# Nanobody variants against a NIPSNAP domain-containing protein

Target, a NIPSNAP domain-containing protein: MIVDHRVYTIRPTRVADWVALYREKGYPLQERYLGRCLGWYVPVEGRHDQVVHLWAYEDQADRERRRAALYADPDWQAYLAEMKRADLLLTMENRILAPTDFSPVP

Starting nanobody, numbered sequentially along the chain: EVQLVESGGGLVQAGGSLRLSCAASGFRFNWYLMGWYRQAPGKQRVVVASINANGKTKYPDSVKGRFTISRDNAKNTVYLQMNSLKPEDTAVYYCAKESAAKPSEFDHWGQGTQVTVSS

Structure prediction before any mutation:
């Protein structure tokens, strides 16, 4: 099992706008194709211009197949184009993590 | 080898209820979309419920509010609770597993269990 820990930086003051567009048009498609969403978060202290989300997959090959299927969906391409026009996203970062044997949740 | 074994079908009067079970083995159950299909005589197999790895469910309008899909990841089992059954629900019901190669699509089915709803 692997966890894709993702951190996006959004234009200051525009996080709610990004979340609204994502909630409506992005998340339903990711939920259809991707692995298990372990959580979707906004910081209450620290970097208030970021969003944090974690996705678990069986392995890296599973992640690659699921992401390829998502990107092949025309609705996802339409969402990406809309998000590009909105110009709210500054950076996207991720890390691929493996759980420890003492992790309470995979 | 992927195996899906359905049980719980039978004869029931209209308005009655049945609970189907699907025992799954041969794959990492927790990671896959699971579903229930049905096939009436001479008809194509159609989906009646799905549940993804996050527990999100989907139903067609024909069964929404009457059927409930659930999963028990500790037992590798998928359930279909069918309430307020109608004669048009008569079919062979199949458990289905998401394709590893084609996410969101199904590629394995069990042997099926017959559900017959008498008027």
């Amino acid at each position: 099992m692997i966890v894709d820990h993702r951190v996006y930086t959004i234009r200051p003051t525009r996080v709610a706008d990004w979340v609204a567009l994502y909630r409506e048009k992005g998340y339903p498609l990711q939920e259809r194709y991707l692995g298990r969403c372990l959580g979707w978060y906004v910081p209450v202290e620290g970097r208030h211009d970021q969003v944090v989300h974690l996705w678990a997959y069986e392995d890296q090959a599973d992640r690659e197949r699921r992401r390829a299927a998502l990107y092949a969906d025309p609705d996802w391409q339409a969402y990406l184009a809309e998000m590009k026009r909105a110009d709210l996203l500054l950076t996207m970062e991720n890390r691929i993590l493996a759980p420890t044997d003492f992790s309470p949740v995979p | 080898e992927v195996q899906l074994v359905e049980s719980g079908g039978g004869l029931v009067q209209a308005g009655g209820s049945l609970r189907l079970s699907c025992a799954a083995s041969g794959f990492r159950f927790n990671w896959y979309l699971m579903g229930w299909y049905r096939q009436a005589p001479g008809k194509q197999r159609v989906v009646v419920a799905s549940i993804n790895a996050n527990g999100k469910t989907k139903y067609p309008d024909s069964v929404k509010g009457r059927f409930t899909i659930s999963r028990d990841n500790a037992k590798n089992t998928v359930y279909l609770q069918m309430n307020s059954l109608k004669p048009e629900d008569t079919a062979v019901y199949y458990c289905a597993k998401e394709s590893a190669a084609k996410p969101s699509e199904f590629d394995h089915w069990g042997q099926g269990t017959q559900v017959t709803v008498s008027s």

All structures and outcomes below were computational predictions, not laboratory measurements.

## Contacts across the CDR loops

The first mutant carried two binder replacements, R28T in CDR1 and A53G in CDR2. The predicted outcome for binding was a decline. In the starting design, R28 lay against target E58 and A53 against target R36. The mutant could not be placed reliably on the target, so its contacts offered no explanation. The starting design remained the parent sequence, the best so far and the basis of the next mutant.

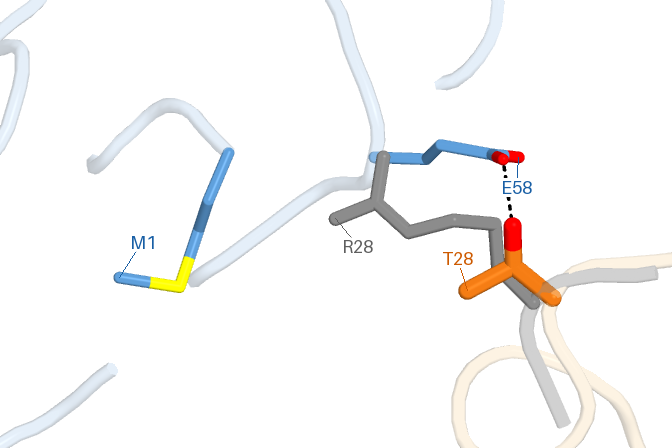
Binder replacement R28T near target M1 and E58, with the old side chain in gray, the new one in orange and target residues in blue. The close-ups each come from a single predicted structure, whose polar contacts are dashed; some don't hold up in repeat predictions, and the text doesn't count them.

With N30Q in CDR1 and S104I in CDR3, predicted binding got far better. Binder position 30 only grazed target R36 before and after, while I104, like the serine, rested against target R32 and Y33. Binder N52 also gained a hydrogen bond to target E31. The larger, nonpolar isoleucine plausibly fitted the tyrosine ring and the arginine's aliphatic stem better, although neither replacement was tested alone. Both entered the parent sequence.

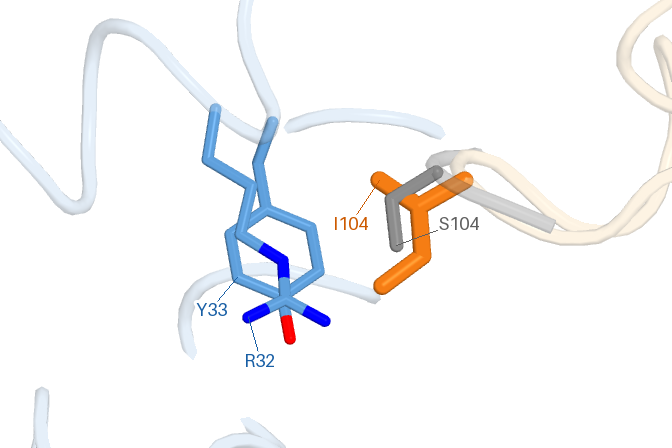
Binder replacement S104I beside target R32 and Y33.

The outcome of W31I in CDR1 and N52F in CDR2 for modelled engagement of the target was a large loss. Binder W31 had contacted target M1, R36, A56, Y57 and E58, with a backbone hydrogen bond to R66. Binder N52 had formed hydrogen bonds with target E31, which a phenylalanine side chain cannot do. No dependable binding arrangement emerged, and neither replacement was kept.

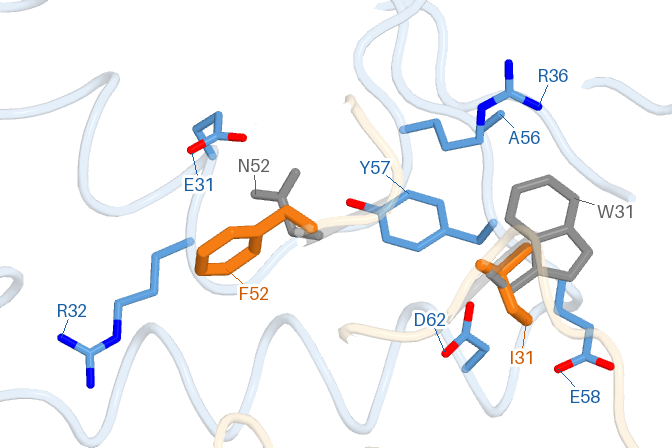
Binder replacements W31I and N52F, overlaid on the parent pose near target E31, R36, A56, Y57 and E58.

Once A53W in CDR2 and A101E in CDR3 were made, the predicted interaction was severely undermined. Where binder A53 had touched only target R36, tryptophan also reached L34, G35 and R66 and hydrogen-bonded to the G35 backbone. However, binder N52 lost a hydrogen bond to target E31, and binder N54 lost one to the G35 backbone, suggesting that the bulky ring displaced its neighbors. Binder position 101 stayed in marginal contact with target R65. The parent sequence was retained.

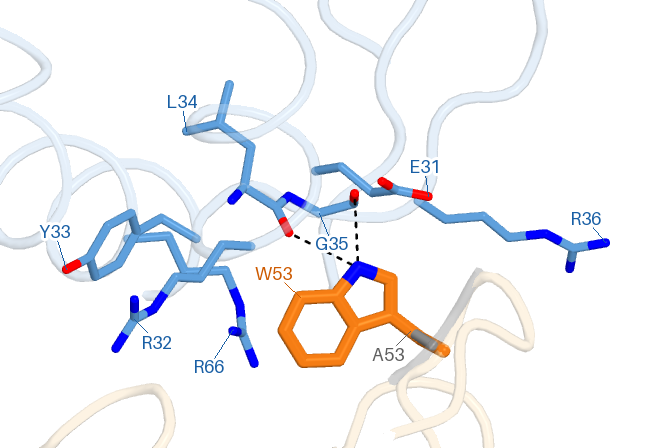
Binder replacement A53W among target L34, G35, R36 and R66.

## Polar contacts with target E31 and E58

The next mutant combined R28T with N52T. The predicted outcome for binding was an improvement. Binder T28 exchanged the arginine's packing and salt bridge with target E58 for a hydrogen bond. Binder T52 gave up the bond to the backbone of target E31, a helix residue, but kept the other hydrogen bond and packed against it. Binder N54 now touched E31 and bonded to its backbone, and binder L33 met target R32. The compact threonine may have let CDR2 settle more closely, but its effect was not isolated. Both replacements were carried forward.

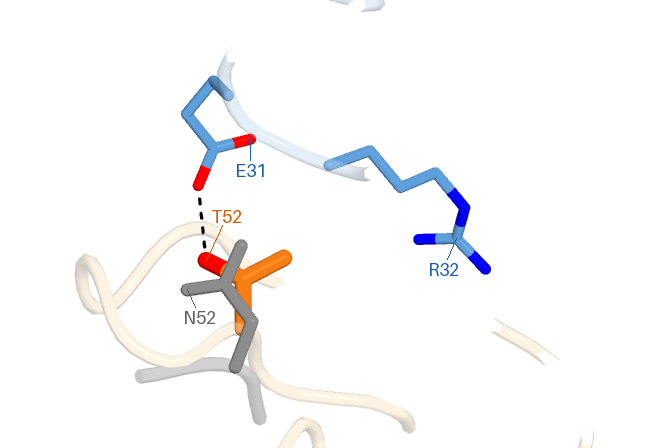
Binder replacement N52T beside target E31 and R32.

When it came to Y32F in CDR1, predicted binding stayed about where it was. Removing the hydroxyl ended the hydrogen bond from binder Y32 to target E58, and the phenylalanine only brushed target R66. That bond apparently contributed little, perhaps because water could serve the glutamate about as well. The parent sequence kept its tyrosine.

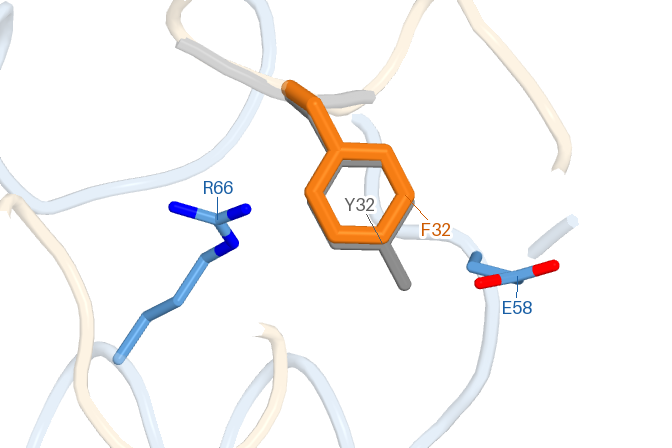
Binder replacement Y32F near target E58 and R66.

The outcome of T52V for computed engagement of the target was a large loss. Binder T52 had hydrogen-bonded to and packed against target E31, whereas valine scarcely reached E31 or R32. Binder N54 lost its bonds to the backbone of target E31 and G35, and binder L33 left target R32. Because valine resembles threonine in shape but has a methyl in place of the hydroxyl, that hydroxyl probably helped to anchor the loop. T52 was retained.

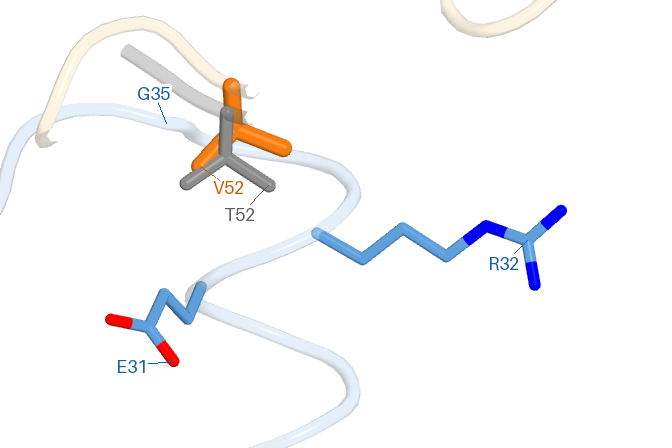
Binder replacement T52V near target E31, R32 and G35.

## Positions facing target R32 and R65

Once L33E in CDR1 and A100W in CDR3 were introduced, the modelled interaction was greatly weakened. Binder L33 had leaned on target R32, and binder A100 had made a backbone hydrogen bond to target R65. Although glutamate can pair with arginine and tryptophan can stack on it, the mutant had no reliable placement. The cause was unresolved, and both replacements were dropped.

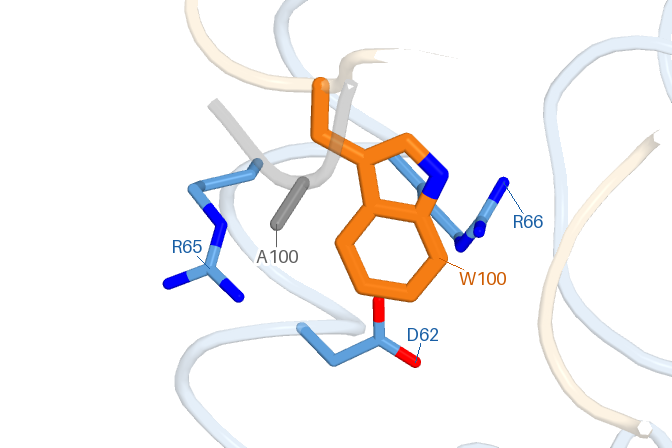
Binder replacement A100W, overlaid on the parent pose near target D62, R65 and R66.

The binder next received S50G in CDR2 and A100V in CDR3. The predicted outcome for binding was a steep decline. Binder S50 had lightly touched target R32, whereas glycine made no lasting contact, and binder L33 also lost its packing on R32. V100 preserved the backbone hydrogen bond to target R65. These modest changes did not explain so large an effect, though added flexibility at position 50 or branching at position 100 might have contributed. The parent sequence was unchanged.

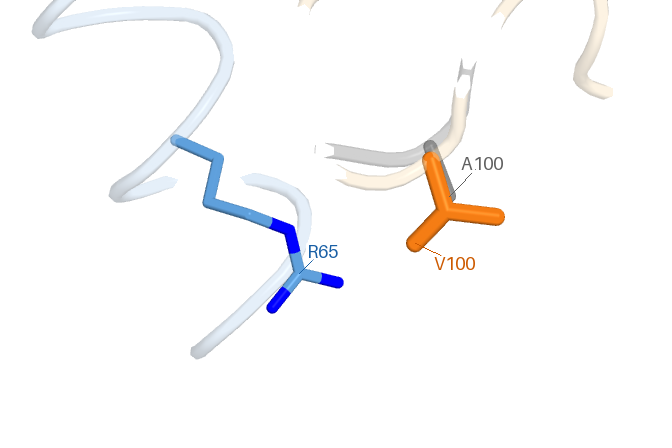
Binder replacement A100V beside target R65.

## CDR1 at the patch around target A56 and Y57

With W31Y and I104R, predicted binding got far worse. Binder W31 had covered the patch around target A56 and Y57, and binder I104 had lain on target R32 and Y33. The mutant's position on the target was uncertain. An arginine at 104 could have been repelled by R32, but its effect could not be separated from that of the smaller, more polar ring at 31. Neither replacement was adopted.

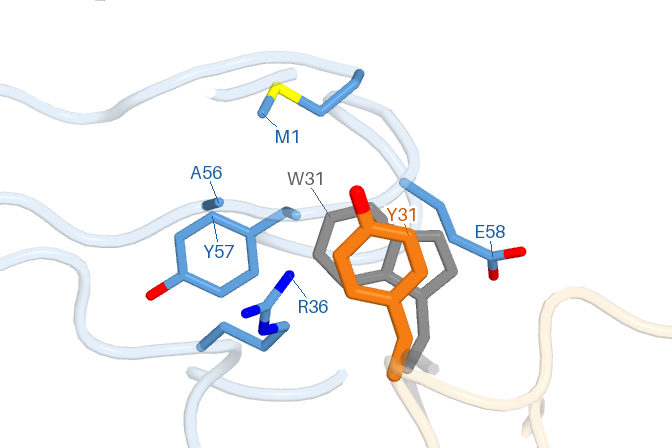
Binder replacement W31Y near target M1, R36, A56, Y57 and E58.

The outcome of W31L for predicted engagement of the target was an improvement. Leucine kept the contacts with target A56 and Y57 on a strand and M1 and E58 in loops, along with the backbone hydrogen bond to R66. It no longer reached target R36, against which binder Q30 now packed, while binder L33 lost contact with target R32. The patch therefore did not seem to need an aromatic ring, and leucine may have filled it while leaving room for Q30. This mutant became the parent sequence.

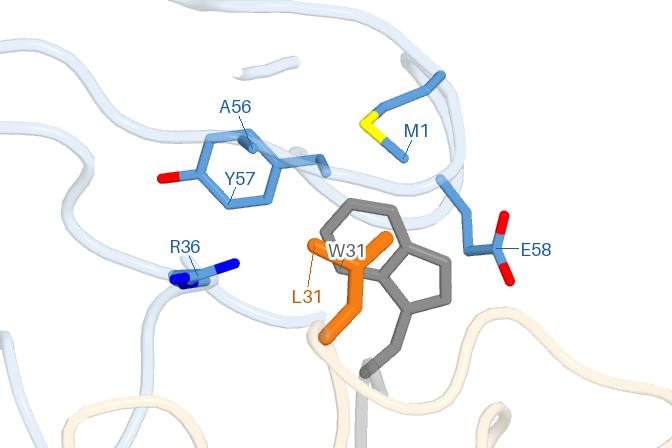
Binder replacement W31L near target M1, R36, A56, Y57 and E58.

Once L31I and N54S were made, the computed interaction was severely undermined. Binder I31, which branches closer to the backbone than leucine, retained target Y57, E58 and R66 but lost M1 and A56. The shorter S54 still touched target E31 and bonded to the C37 backbone, but lost R36 and the bonds to the E31 and G35 backbone. Binder T28 also lost its bond to target E58, and binder Q30 its packing on R36. Either replacement could have been responsible, and neither was kept.

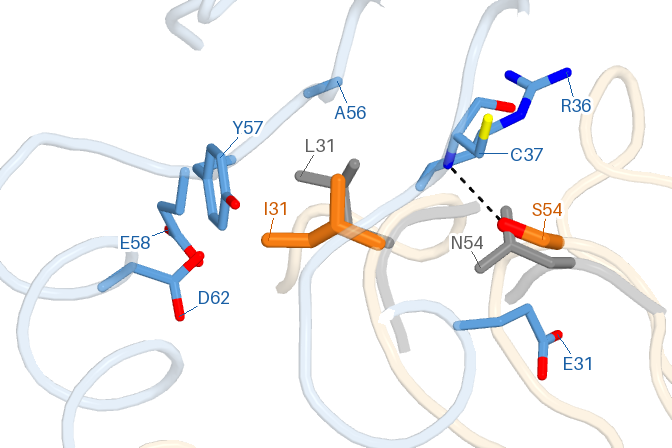
Binder replacements L31I and N54S with target E31, R36, C37, A56, Y57 and E58.

## The target segment from E31 to C37 and its surroundings

Another mutant combined N54G with I104G. The predicted outcome for binding was a decline. Binder N54 had bonded to the backbone of target E31, G35 and C37, whereas G54 only skimmed E31. Binder G104 had no stable contact in place of those with target R32 and Y33. Binder P103 gained packing on target R65, while binder Q30 lost its own on R36. Both missing side chains plausibly mattered, and the parent sequence was retained.

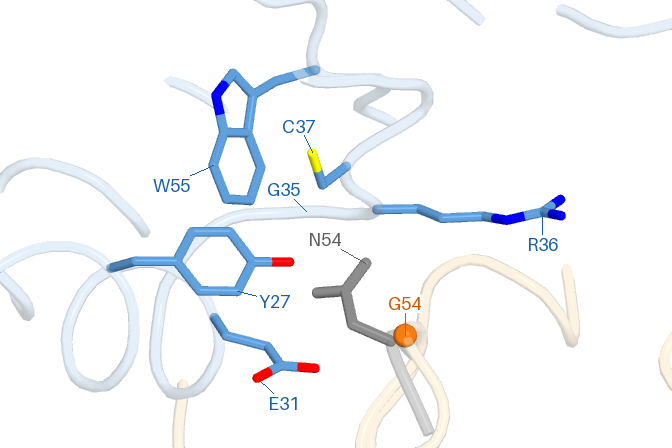
Binder replacement N54G near target E31, G35, R36 and C37.

In the case of I104F, predicted binding got worse. Phenylalanine met target R32 and Y33 as isoleucine had, but binder E98 switched its salt bridge from target R66 to R32, and binder A53 left target R36. Binder T28 gained contact with target M1, and binder K58 no longer sat near the like charge of R32. These scattered changes suggested that the larger ring shifted how the nanobody sat. I104 was kept.

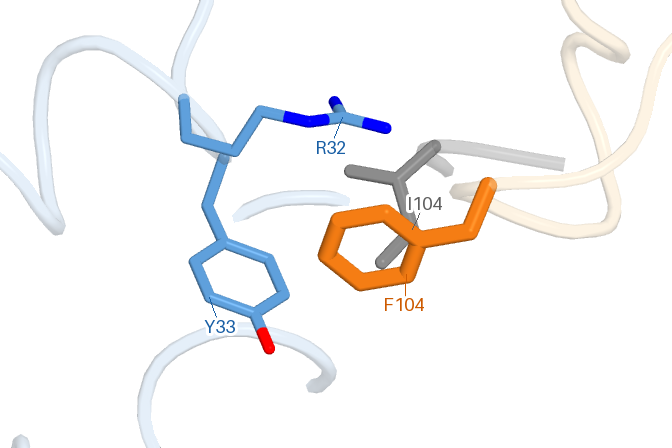
Binder replacement I104F beside target R32 and Y33.

The outcome of L31K for modelled engagement of the target was a large loss. Binder L31 had nestled against target M1, A56, Y57 and E58, and the mutant yielded no trustworthy pose. The cost of burying a charge on this partly nonpolar patch probably outweighed any attraction to E58. Leucine stayed in the parent sequence.

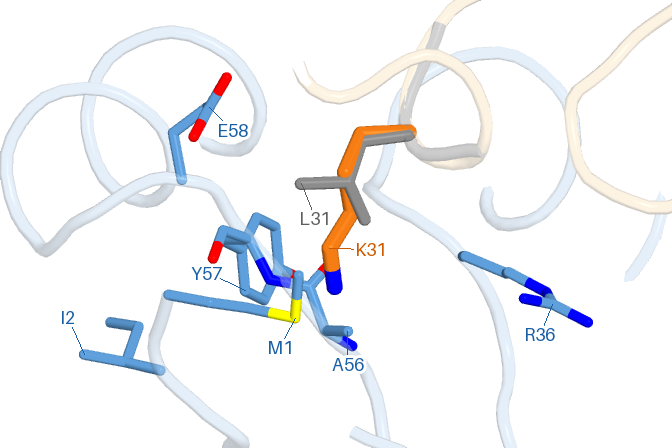
Binder replacement L31K, overlaid on the parent pose near target M1, R36, A56, Y57 and E58.

Once A53E was made, the predicted interaction was greatly weakened. Binder A53 had rested against target R36, and despite the opportunity for a salt bridge, the glutamate mutant could not be positioned with confidence. The site may have had too little room for a long, charged side chain. The replacement was not carried forward.

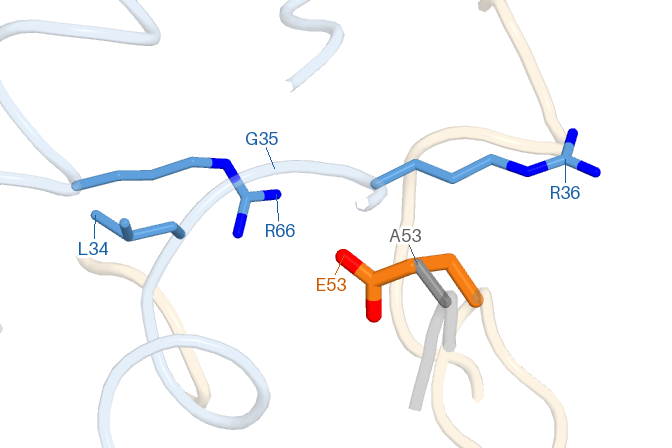
Binder replacement A53E near target L34, G35, R36 and R66.

## The complete interface

The best design was the W31L mutant, which carried R28T, N30Q, W31L, N52T and S104I relative to the start. It was predicted to bind far better than the starting nanobody, and its interface was modelled with confidence.

Final sequence: EVQLVESGGGLVQAGGSLRLSCAASGFTFQLYLMGWYRQAPGKQRVVVASITANGKTKYPDSVKGRFTISRDNAKNTVYLQMNSLKPEDTAVYYCAKESAAKPIEFDHWGQGTQVTVSS

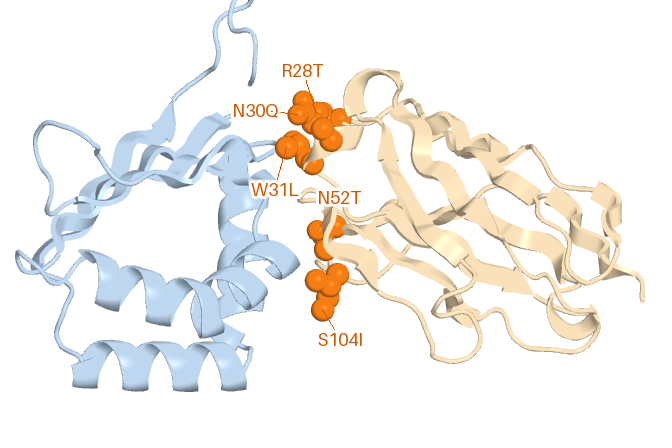
The final complex, with the target in pale blue, the binder in pale orange and the side chains that differ from the start as orange spheres.

The predictions favored medium-sized aliphatic side chains at two binder positions. At 31, facing target M1 and A56 to E58, leucine outranked tryptophan and far outranked lysine. At 104, against target R32 and Y33, isoleucine outranked phenylalanine, while its apparent advantage over serine, glycine and arginine rested on paired replacements.

In CDR2, the predictions favored compact side chains: threonine at 52 to hydrogen-bond with target E31, alanine at 53 against target R36 and, on paired evidence, asparagine at 54 to bond with the target backbone. The best design also placed binder T28 at target E58, binder Q30 at target R36, and binder E98, A100 and P103 along the target helix bearing R65, R66 and A69. The hydroxyl of binder Y32 appeared dispensable.

The predictions argued most clearly against lysine at 31, loss of the hydroxyl at 52 and glutamate at 53. Mutants with added bulk at 53 or 100 also fared poorly, and placing an opposite charge near a target residue was not enough to improve predicted binding.